A helical minibinder against a bacterial Fis-like protein

The starting design is a 77-residue minibinder that lays two helices against its target, a putative Fis-like DNA-binding protein from bacteria. The structures described here are predictions, and each reported effect rests on a computed assessment of the interface rather than on a measurement.

Target sequence: MSRAEILLQSPAANDESMEGGSHPQHSGQGQSLRDSVTVAVGNYLEELDGQMPTDVYQMVLAQLEAPLLEQIMAYTRNNQTKASIMLGLNRGTLRKKLKQYNLLDADA

Starting binder: SDENEAIVEAAKDRIDAAVDTREKAFKKEAKKTGDKKAIKKQFKAFKKLMEDLLDITKKLVEIVADILDDLDDDDDQ

Computed backbone of the complex, before any changes:
């Protein structure tokens, strides 16, 4: 793991000695999005107690990708060409994902 | 922010649907096999993951909203 990745995961604002004990923000206020996903998936895998899941990639990706697409589509006022440029996806790929999540506006 | 609230609600609806689907599968499998303990443990783990993903989605929506607000401010002529 490179030092750049370590630095991205180390919020510098919180020190346990400076917060005075019962840390009111340990539940996610200084926690990166990356750390939150890591913890959630880790807890899930531990609870399975040796059973092998087969759908974790789509399970996690779908929950994060759909709201990202929704926000970008709203920002571009449903302009798929602009949205594809912003997302770095070709237009066919974007349209497939929008169909997958029922985000296509068929009337206009 | 009305748009962001709708997006979070849609995410909750997707999660609720996934939980409902898994719960129906759990009940069907438990009825067939009688192995309720293992199946209940799997459903509990799945439900907890879905709850955690909703919290993560709320963070994502806020981060993206902040980025998009910055883009609008820069584009404001």
């Amino acid at each position: 793991m490179s030092r750049a990745e370590i630095l991205l995961q180390s919020p510098a604002a919180n020190d346990e000695s400076m917060e005075g004990g019962s840390h009111p923000q340990h539940s996610g206020q200084g926690q990166s999005l990356r750390d939150s996903v890591t913890v959630a998936v880790g807890n899930y895998l531990e609870e399975l107690d040796g059973q092998m899941p087969t759908d974790v990639y789509q399970m996690v990706l779908a929950q994060l990708e759909a709201p990202l697409l929704e926000q970008i589509m709203a920002y571009t006022r449903n302009n798929q060409t602009k949205a594809s440029i912003m997302l770095g996806l070709n237009r066919g790929t974007l349209r497939k994902k929008l169909k997958q999540y029922n985000l296509l506006d068929a009337d206009a | 922010s009305d748009e962001n609230e709708a997006i979070v609600e849609a995410a909750k609806d997707r999660i609720d649907a996934a939980v409902d689907t898994r719960e129906k599968a759990f009940k069907k499998e438990a009825k067939k096999t009688g192995d309720k303990k293992a199946i209940k443990k799997q459903f509990k783990a799945f439900k907890k993951l879905m709850e955690d993903l909703l919290d993560i989605t709320k963070k994502l929506v806020e981060i993206v909203a902040d980025i998009l607000d910055d883009l609008d401010d820069d584009d404001d002529q």

The binder's second helix supplies most of the interface. Its Leu49, Leu53, Ile56 and Leu60 form a hydrophobic stripe across the target's Leu33, Val37, Ala40, Tyr44, Val60 and Leu64, and farther along, its Leu68 meets target Ile72 and Tyr75. The first helix adds salt bridges, from Arg14 to target Glu70 and from Arg22 to target Asp55. Each trial makes substitutions in the current lead, initially this design, and is compared with it.

In trial 1, Leu53Glu and Val61Asn give a far lower predicted affinity. Both sit on the second helix, where Leu53 rests against target Val60 and Gln63, and Val61 against target Gln71. The variant has no reliable modelled pose, so its new contacts are unknown. Burying a charge beside a valine is a plausible cost, though the asparagine may contribute too.

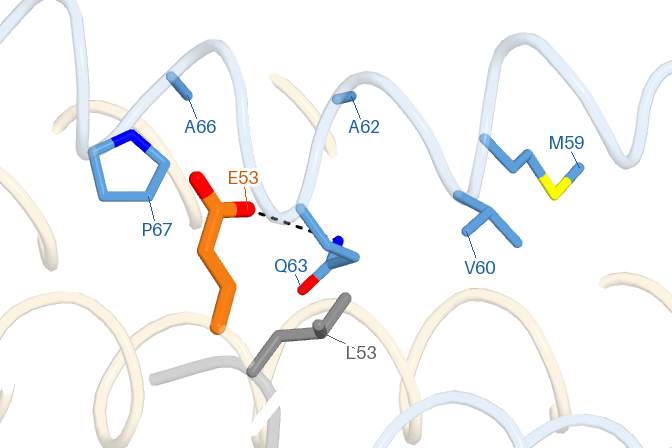
Leu53Glu near target Val60 and Gln63, with the old side chain in gray, the new one in orange and target residues in blue. Here and below, any dashes link polar atoms that lie close in one sampled model; a bond that most other predictions lack is treated as absent in the text.

With Leu49Arg, Ile56Asn and Leu60Phe in trial 2, predicted binding appears greatly diminished. Leu49 normally covers target Ala40, Tyr44 and Met59, Ile56 covers Ser36, Val37 and Leu64, and Leu60 covers Leu33 and Leu64. No trustworthy pose emerges. Putting a charged residue and a polar one into the hydrophobic stripe seems the likeliest problem.

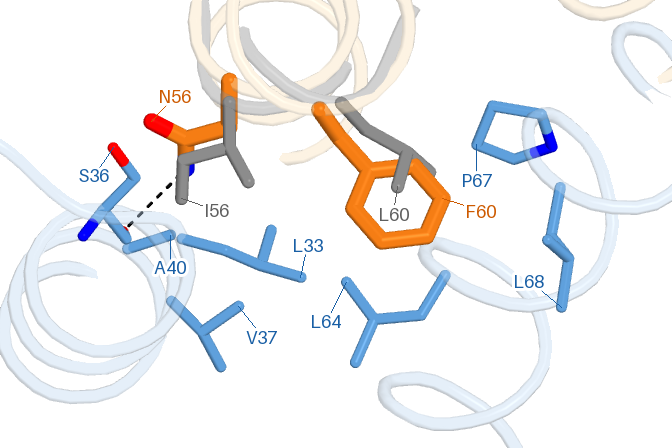
Ile56Asn and Leu60Phe with target Leu33, Ser36, Val37 and Leu64.

If the binder is given Arg14Ser, Thr57Phe and Val64Ile, as in trial 3, it is expected to bind much worse. Serine cannot reproduce Arg14's salt bridge to target Glu70. On the second helix, Thr57 hydrogen-bonds to the backbone of target Gln63 and touches Pro67, a spot that may be too tight for a ring, while Val64 lies against target Gln71. The variant's placement is too uncertain to separate these effects.

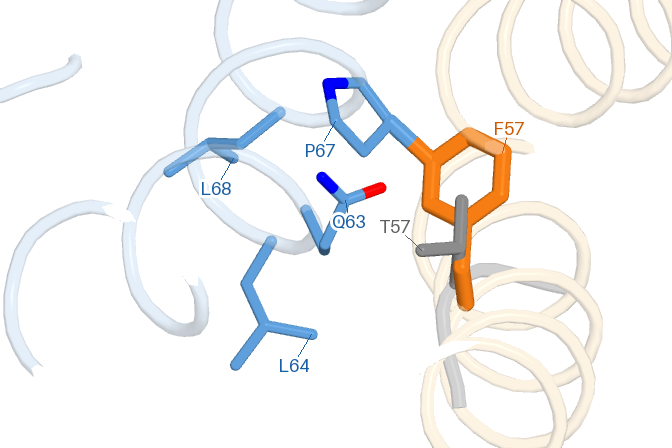
Thr57Phe beside target Gln63 and Pro67.

For trial 4, Leu53Phe, Ile56Thr and Ile63Ser, the result is a predicted affinity loss. Phe53 keeps leucine's partners and also reaches target Ala40. Thr56 hydrogen-bonds to target Ser36 but lets go of Val37 and Leu64, and Ser63, farther down the same helix, no longer holds target Leu33. The new polar bond probably does not repay the lost hydrophobic contact.

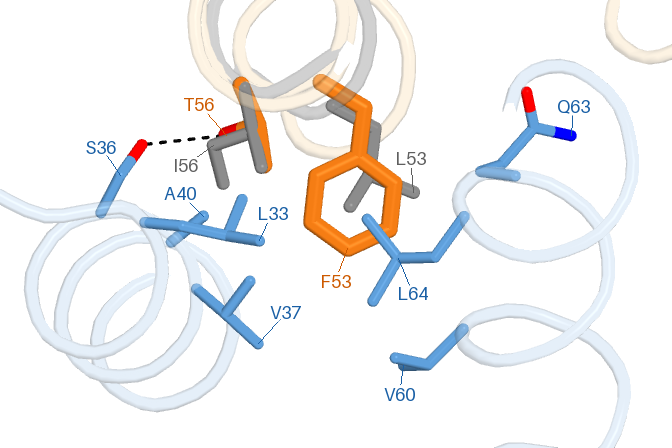
Ile56Thr and Leu53Phe among target Ser36, Val37, Ala40 and Val60.

Trial 5 brings Arg14Ala, Ile56Leu and Leu68Ala, which sharply weaken predicted affinity and leave no dependable pose. The alanines remove side chains that reach target Glu70 from the first helix and target Ile72 and Tyr75 from the second, while leucine reshapes the middle of the stripe. Weakening several separate footholds at once may be too much.

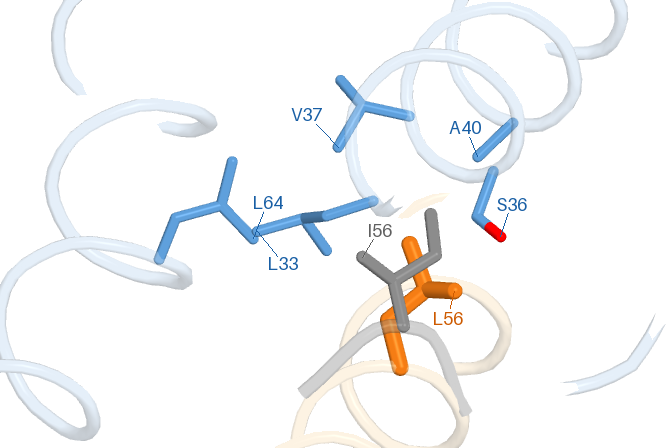
Ile56Leu with target Ser36, Val37 and Leu64.

Introduced together in trial 6, Met50Phe, Ile56Leu and Val61Ile compromise the computed affinity. Phe50 keeps target Met59 and adds Gln63, and Ile61 keeps target Gln71 and adds Pro67. Leu56 trades target Leu64 for Leu33. These second-helix changes are all hydrophobic and the contacts offer no obvious culprit, although isoleucine's branching may fit position 56 better.

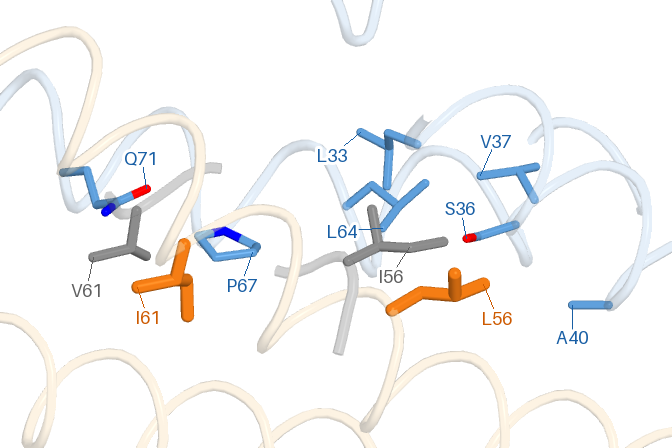
Ile56Leu and Val61Ile with target Leu33, Leu64, Pro67 and Gln71.

In the presence of Met50Leu and Lys59Glu, in trial 7, modelled binding appears diminished. Leu50 touches target Met59 just as methionine does. Binder Lys59, at the edge of the interface, only grazes target Gln31, Leu33 and Ser36, whereas Glu59 settles against Leu33. A carboxylate is a poor partner for leucine, which could account for the decline.

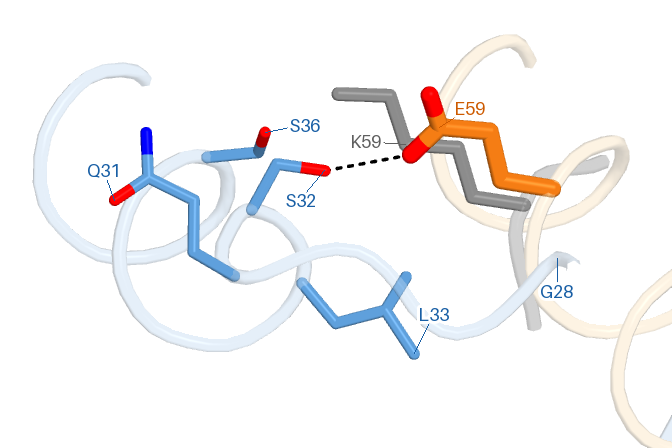
Lys59Glu near target Gln31, Leu33 and Ser36.

Given Phe46Arg and Ile56Thr in trial 8, the binder is predicted to bind worse. Arg46, early in the second helix, keeps phenylalanine's contact with target Met59 and adds hydrogen bonds to target Thr54. Thr56 again bonds to target Ser36, this time retaining Val37 and Leu64, while binder Asp52 loses target Ala40. The added hydrogen bonds may not cover the cost of shedding water from these polar groups.

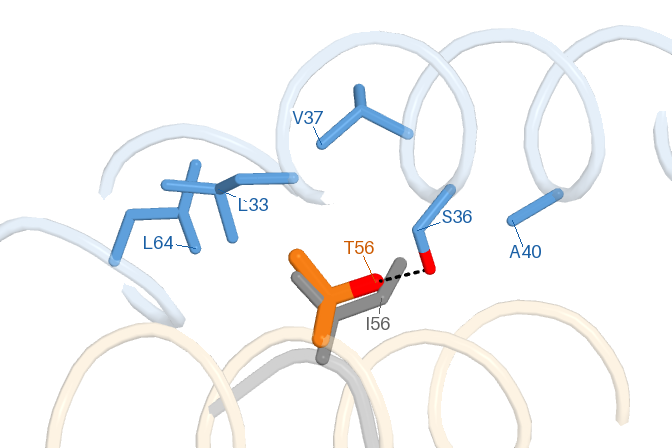
Ile56Thr with target Leu33, Ser36, Val37 and Leu64.

Trial 9 pairs Arg14Ser with Thr57Phe, for a large predicted loss and no credible pose. This repeats trial 3 without Val64Ile, so that substitution is not needed for the collapse. The cause could be the missing salt bridge to target Glu70, crowding near target Gln63 and Pro67, or both.

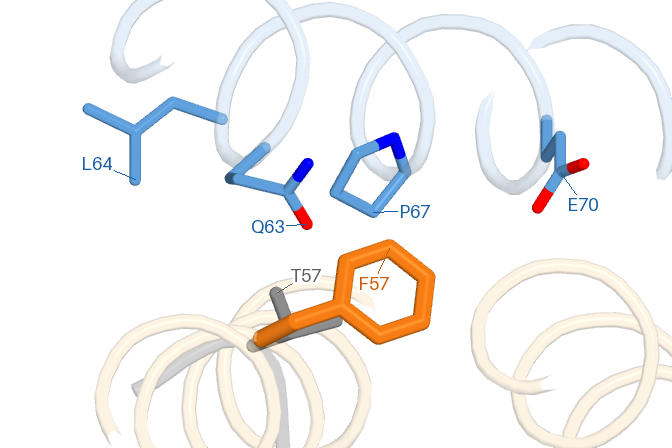
Thr57Phe with target Gln63, Pro67 and Glu70.

In trial 10, Leu60Tyr and Leu71Gln weaken the expected affinity. Tyr60 keeps target Leu33 but exchanges Leu64 for Leu68, bringing a hydroxyl into oily surroundings where it may be unwelcome. Position 71, near the end of the second helix, only brushes target Tyr75 and Met86 in either form. Binder Ile56 also loses target Leu64, and binder Asp72 loses its hydrogen bond to target Tyr75.

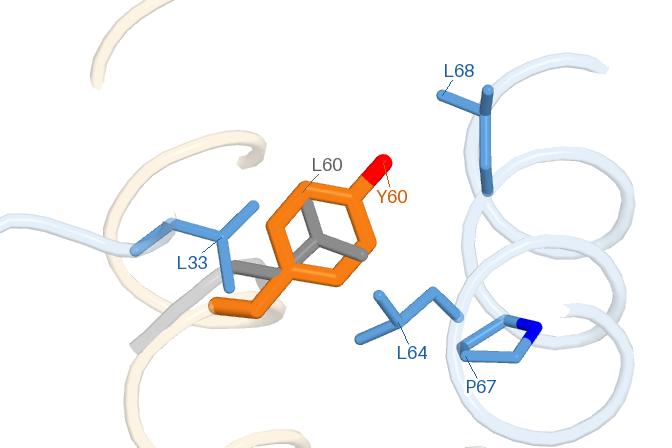
Leu60Tyr among target Leu33, Leu64 and Leu68.

Introduced in trial 11, Lys48Arg, Thr57Ile and Lys59Met give an improved predicted affinity. Arg48 forms a salt bridge with target Glu47, where lysine has no lasting partner. Ile57 gives up threonine's hydrogen bond but fits against target Gln63 and Pro67. Met59 lays an uncharged chain on target Leu33, and binder Ile67 picks up target Ala4. Each change makes chemical sense, though none can be credited alone. This variant becomes the current lead, and all three substitutions carry forward.

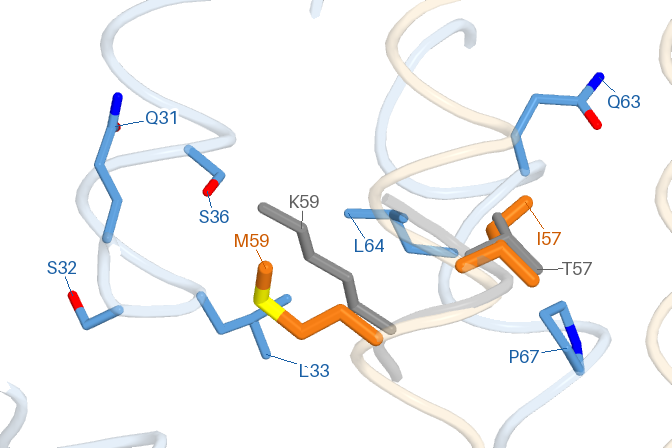
Thr57Ile and Lys59Met with target Leu33, Ser36, Gln63 and Pro67.

With Met50Phe, Ile56Ser and Leu68Phe in trial 12, predicted binding appears reduced against the new lead. Phe50 again adds target Gln63, and Phe68 adds target Met86. Ser56 hydrogen-bonds to target Ser36 but abandons isoleucine's hydrophobic contacts. Elsewhere, binder Lys44 gains a salt bridge to target Glu47, while binder Arg14 and Ile15 slip from target Ala66 and Gln63. The hollow left at position 56 is a reasonable suspect.

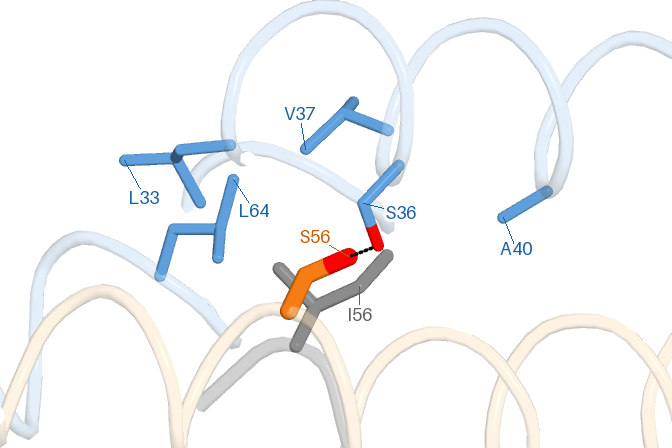
Ile56Ser near target Ser36, Val37 and Leu64.

If the lead is given Glu3Ile and Asn4Ser, as in trial 13, it is expected to bind about as well as before. Both lie at the start of the first helix. Position 3 hardly reaches target Ala74 either way, and Ser4 drops asparagine's hydrogen bond to target Gln71, suggesting that this peripheral bond is worth little. The lead is unchanged.

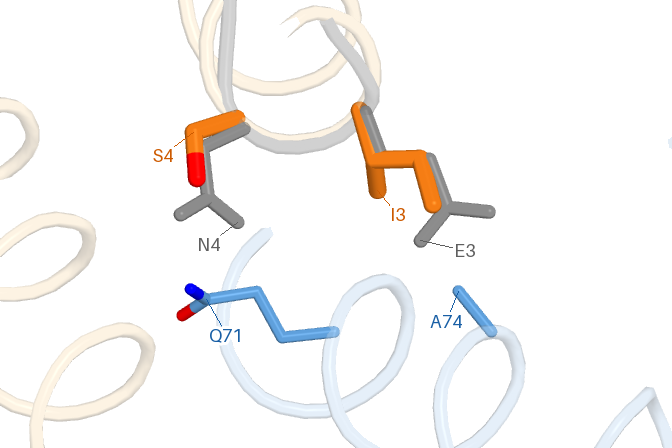
Asn4Ser and Glu3Ile beside target Gln71 and Ala74.

Trial 14 combines Asn4Asp, Phe46Thr and Leu60Phe, and predicted affinity stays roughly level. Asp4 preserves the hydrogen bond to target Gln71, while the smaller Thr46 largely withdraws from target Met59. Phe60 spans target Leu33, Leu64 and Leu68, as binder Ile56 loses Leu64. Gains and losses may cancel, but a plain aromatic ring seems tolerable at 60, so it probably does not explain trial 2 alone. These substitutions are not kept.

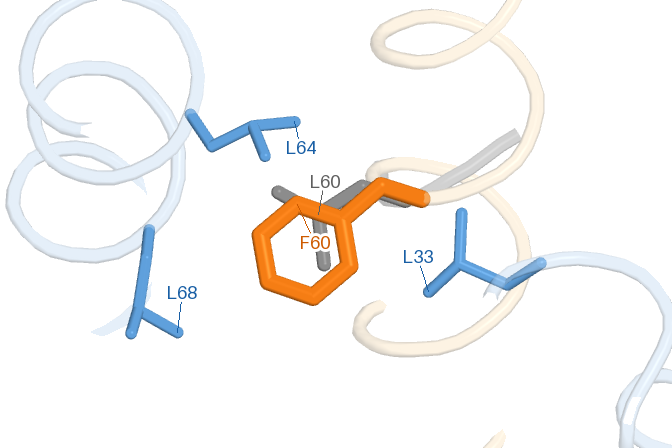
Leu60Phe among target Leu33, Leu64 and Leu68.

In trial 15, Ile63Leu and Ile67Pro severely weaken computed affinity. Leu63 keeps target Leu33 but loses Leu7, and Pro67 loses target Ala4. The whole pose shifts, separating binder Leu68 from target Ile72 and breaking binder Asp72's hydrogen bond to target Tyr75. Proline cannot donate a backbone hydrogen bond, so it likely distorts this stretch of the second helix.

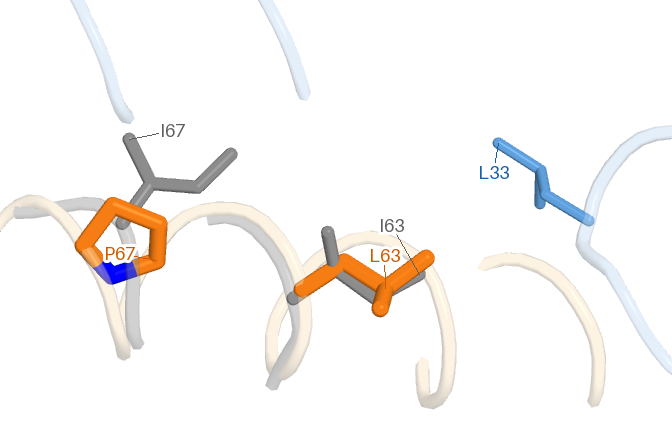
Ile63Leu and Ile67Pro with target Leu33, the old binder laid onto the new pose.

Introduced in trial 16, Ile57Arg and Asp66Glu give a much lower predicted affinity. Arg57 hydrogen-bonds to the side chain and backbone of target Gln63 but leaves Pro67. Glu66, late in the second helix, bonds to the backbone of target Ala4 and forfeits aspartate's salt bridge to target Arg3. Either loss could matter, and the result fits the idea that position 57 prefers a compact side chain.

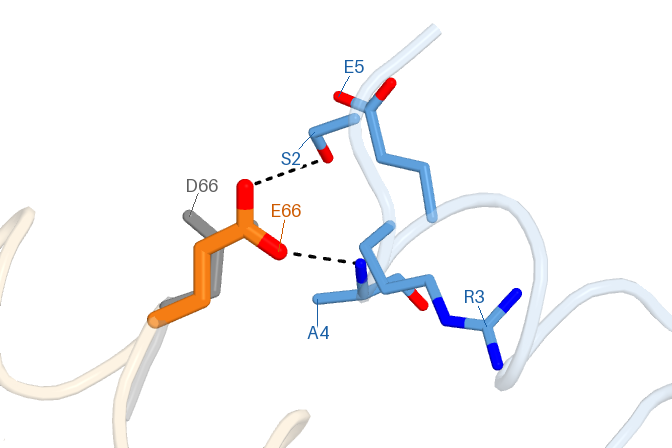
Asp66Glu beside target Arg3 and Ala4.

In the presence of Phe26Leu and Leu49Phe, in trial 17, predicted binding appears enhanced. Position 26, on the first helix, has no stable target contact before or after. In the lead, Leu49 touches target Ala40 and Tyr44, and Phe49 extends this to Val41, Met59 and Val60. Binder Phe46 also gains target Tyr44, although binder Ile56, Leu60 and Ile67 lose target Leu64, Leu33 and Ala4, respectively. Better filling of the pocket at 49 is the likely explanation, but an indirect effect of Leu26 cannot be excluded. Both substitutions are kept.

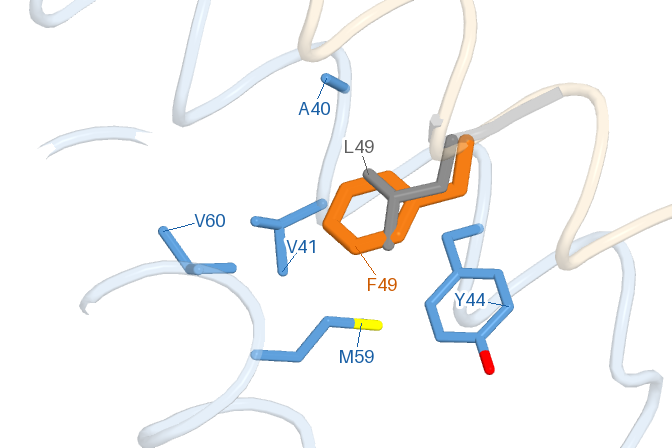
Leu49Phe with target Ala40, Val41, Tyr44, Met59 and Val60.

That variant is the best design overall, carrying Phe26Leu, Lys48Arg, Leu49Phe, Thr57Ile and Lys59Met. Its interface is modelled with confidence, and it is predicted to bind better than the starting design.

Final binder: SDENEAIVEAAKDRIDAAVDTREKALKKEAKKTGDKKAIKKQFKAFKRFMEDLLDIIKMLVEIVADILDDLDDDDDQ

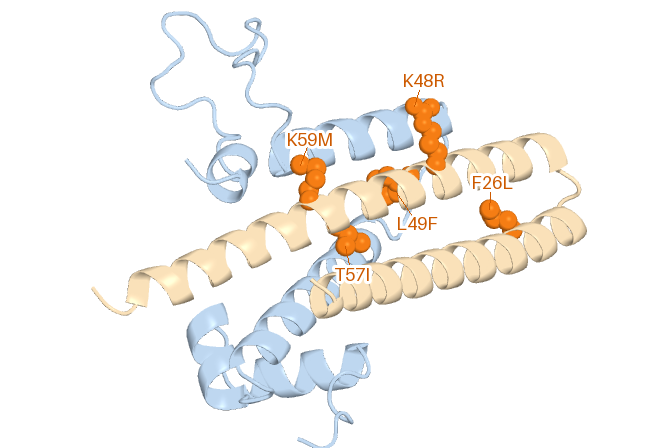
The final complex, with the target in pale blue, the binder in pale orange and side chains that differ from the start as orange spheres.

For this target, the predictions favor an unbroken second helix with a well-fitted hydrophobic face, bearing in mind that every substitution was tried in company. Binder position 49 suits a phenylalanine in the pocket around target Val41, Tyr44 and Val60. Isoleucine suits 57, against target Gln63 and Pro67, and methionine suits 59, against target Leu33. Leu53, Ile63 and Leu68 are worth retaining, as is Ile56 especially, since every variant that replaces it fares worse. Position 60 appears to accept leucine or phenylalanine.

Around that core, the predictions favor charges matched to the target: binder Arg48 with Glu47, Arg14 with Glu70, and acidic Glu62 and Asp66 near Arg3. Binder positions 3 and 4 look forgiving. The changes to avoid are charged or polar residues in the hydrophobic stripe, even when they add a hydrogen bond, bulky side chains at 57, and proline within the binding helix.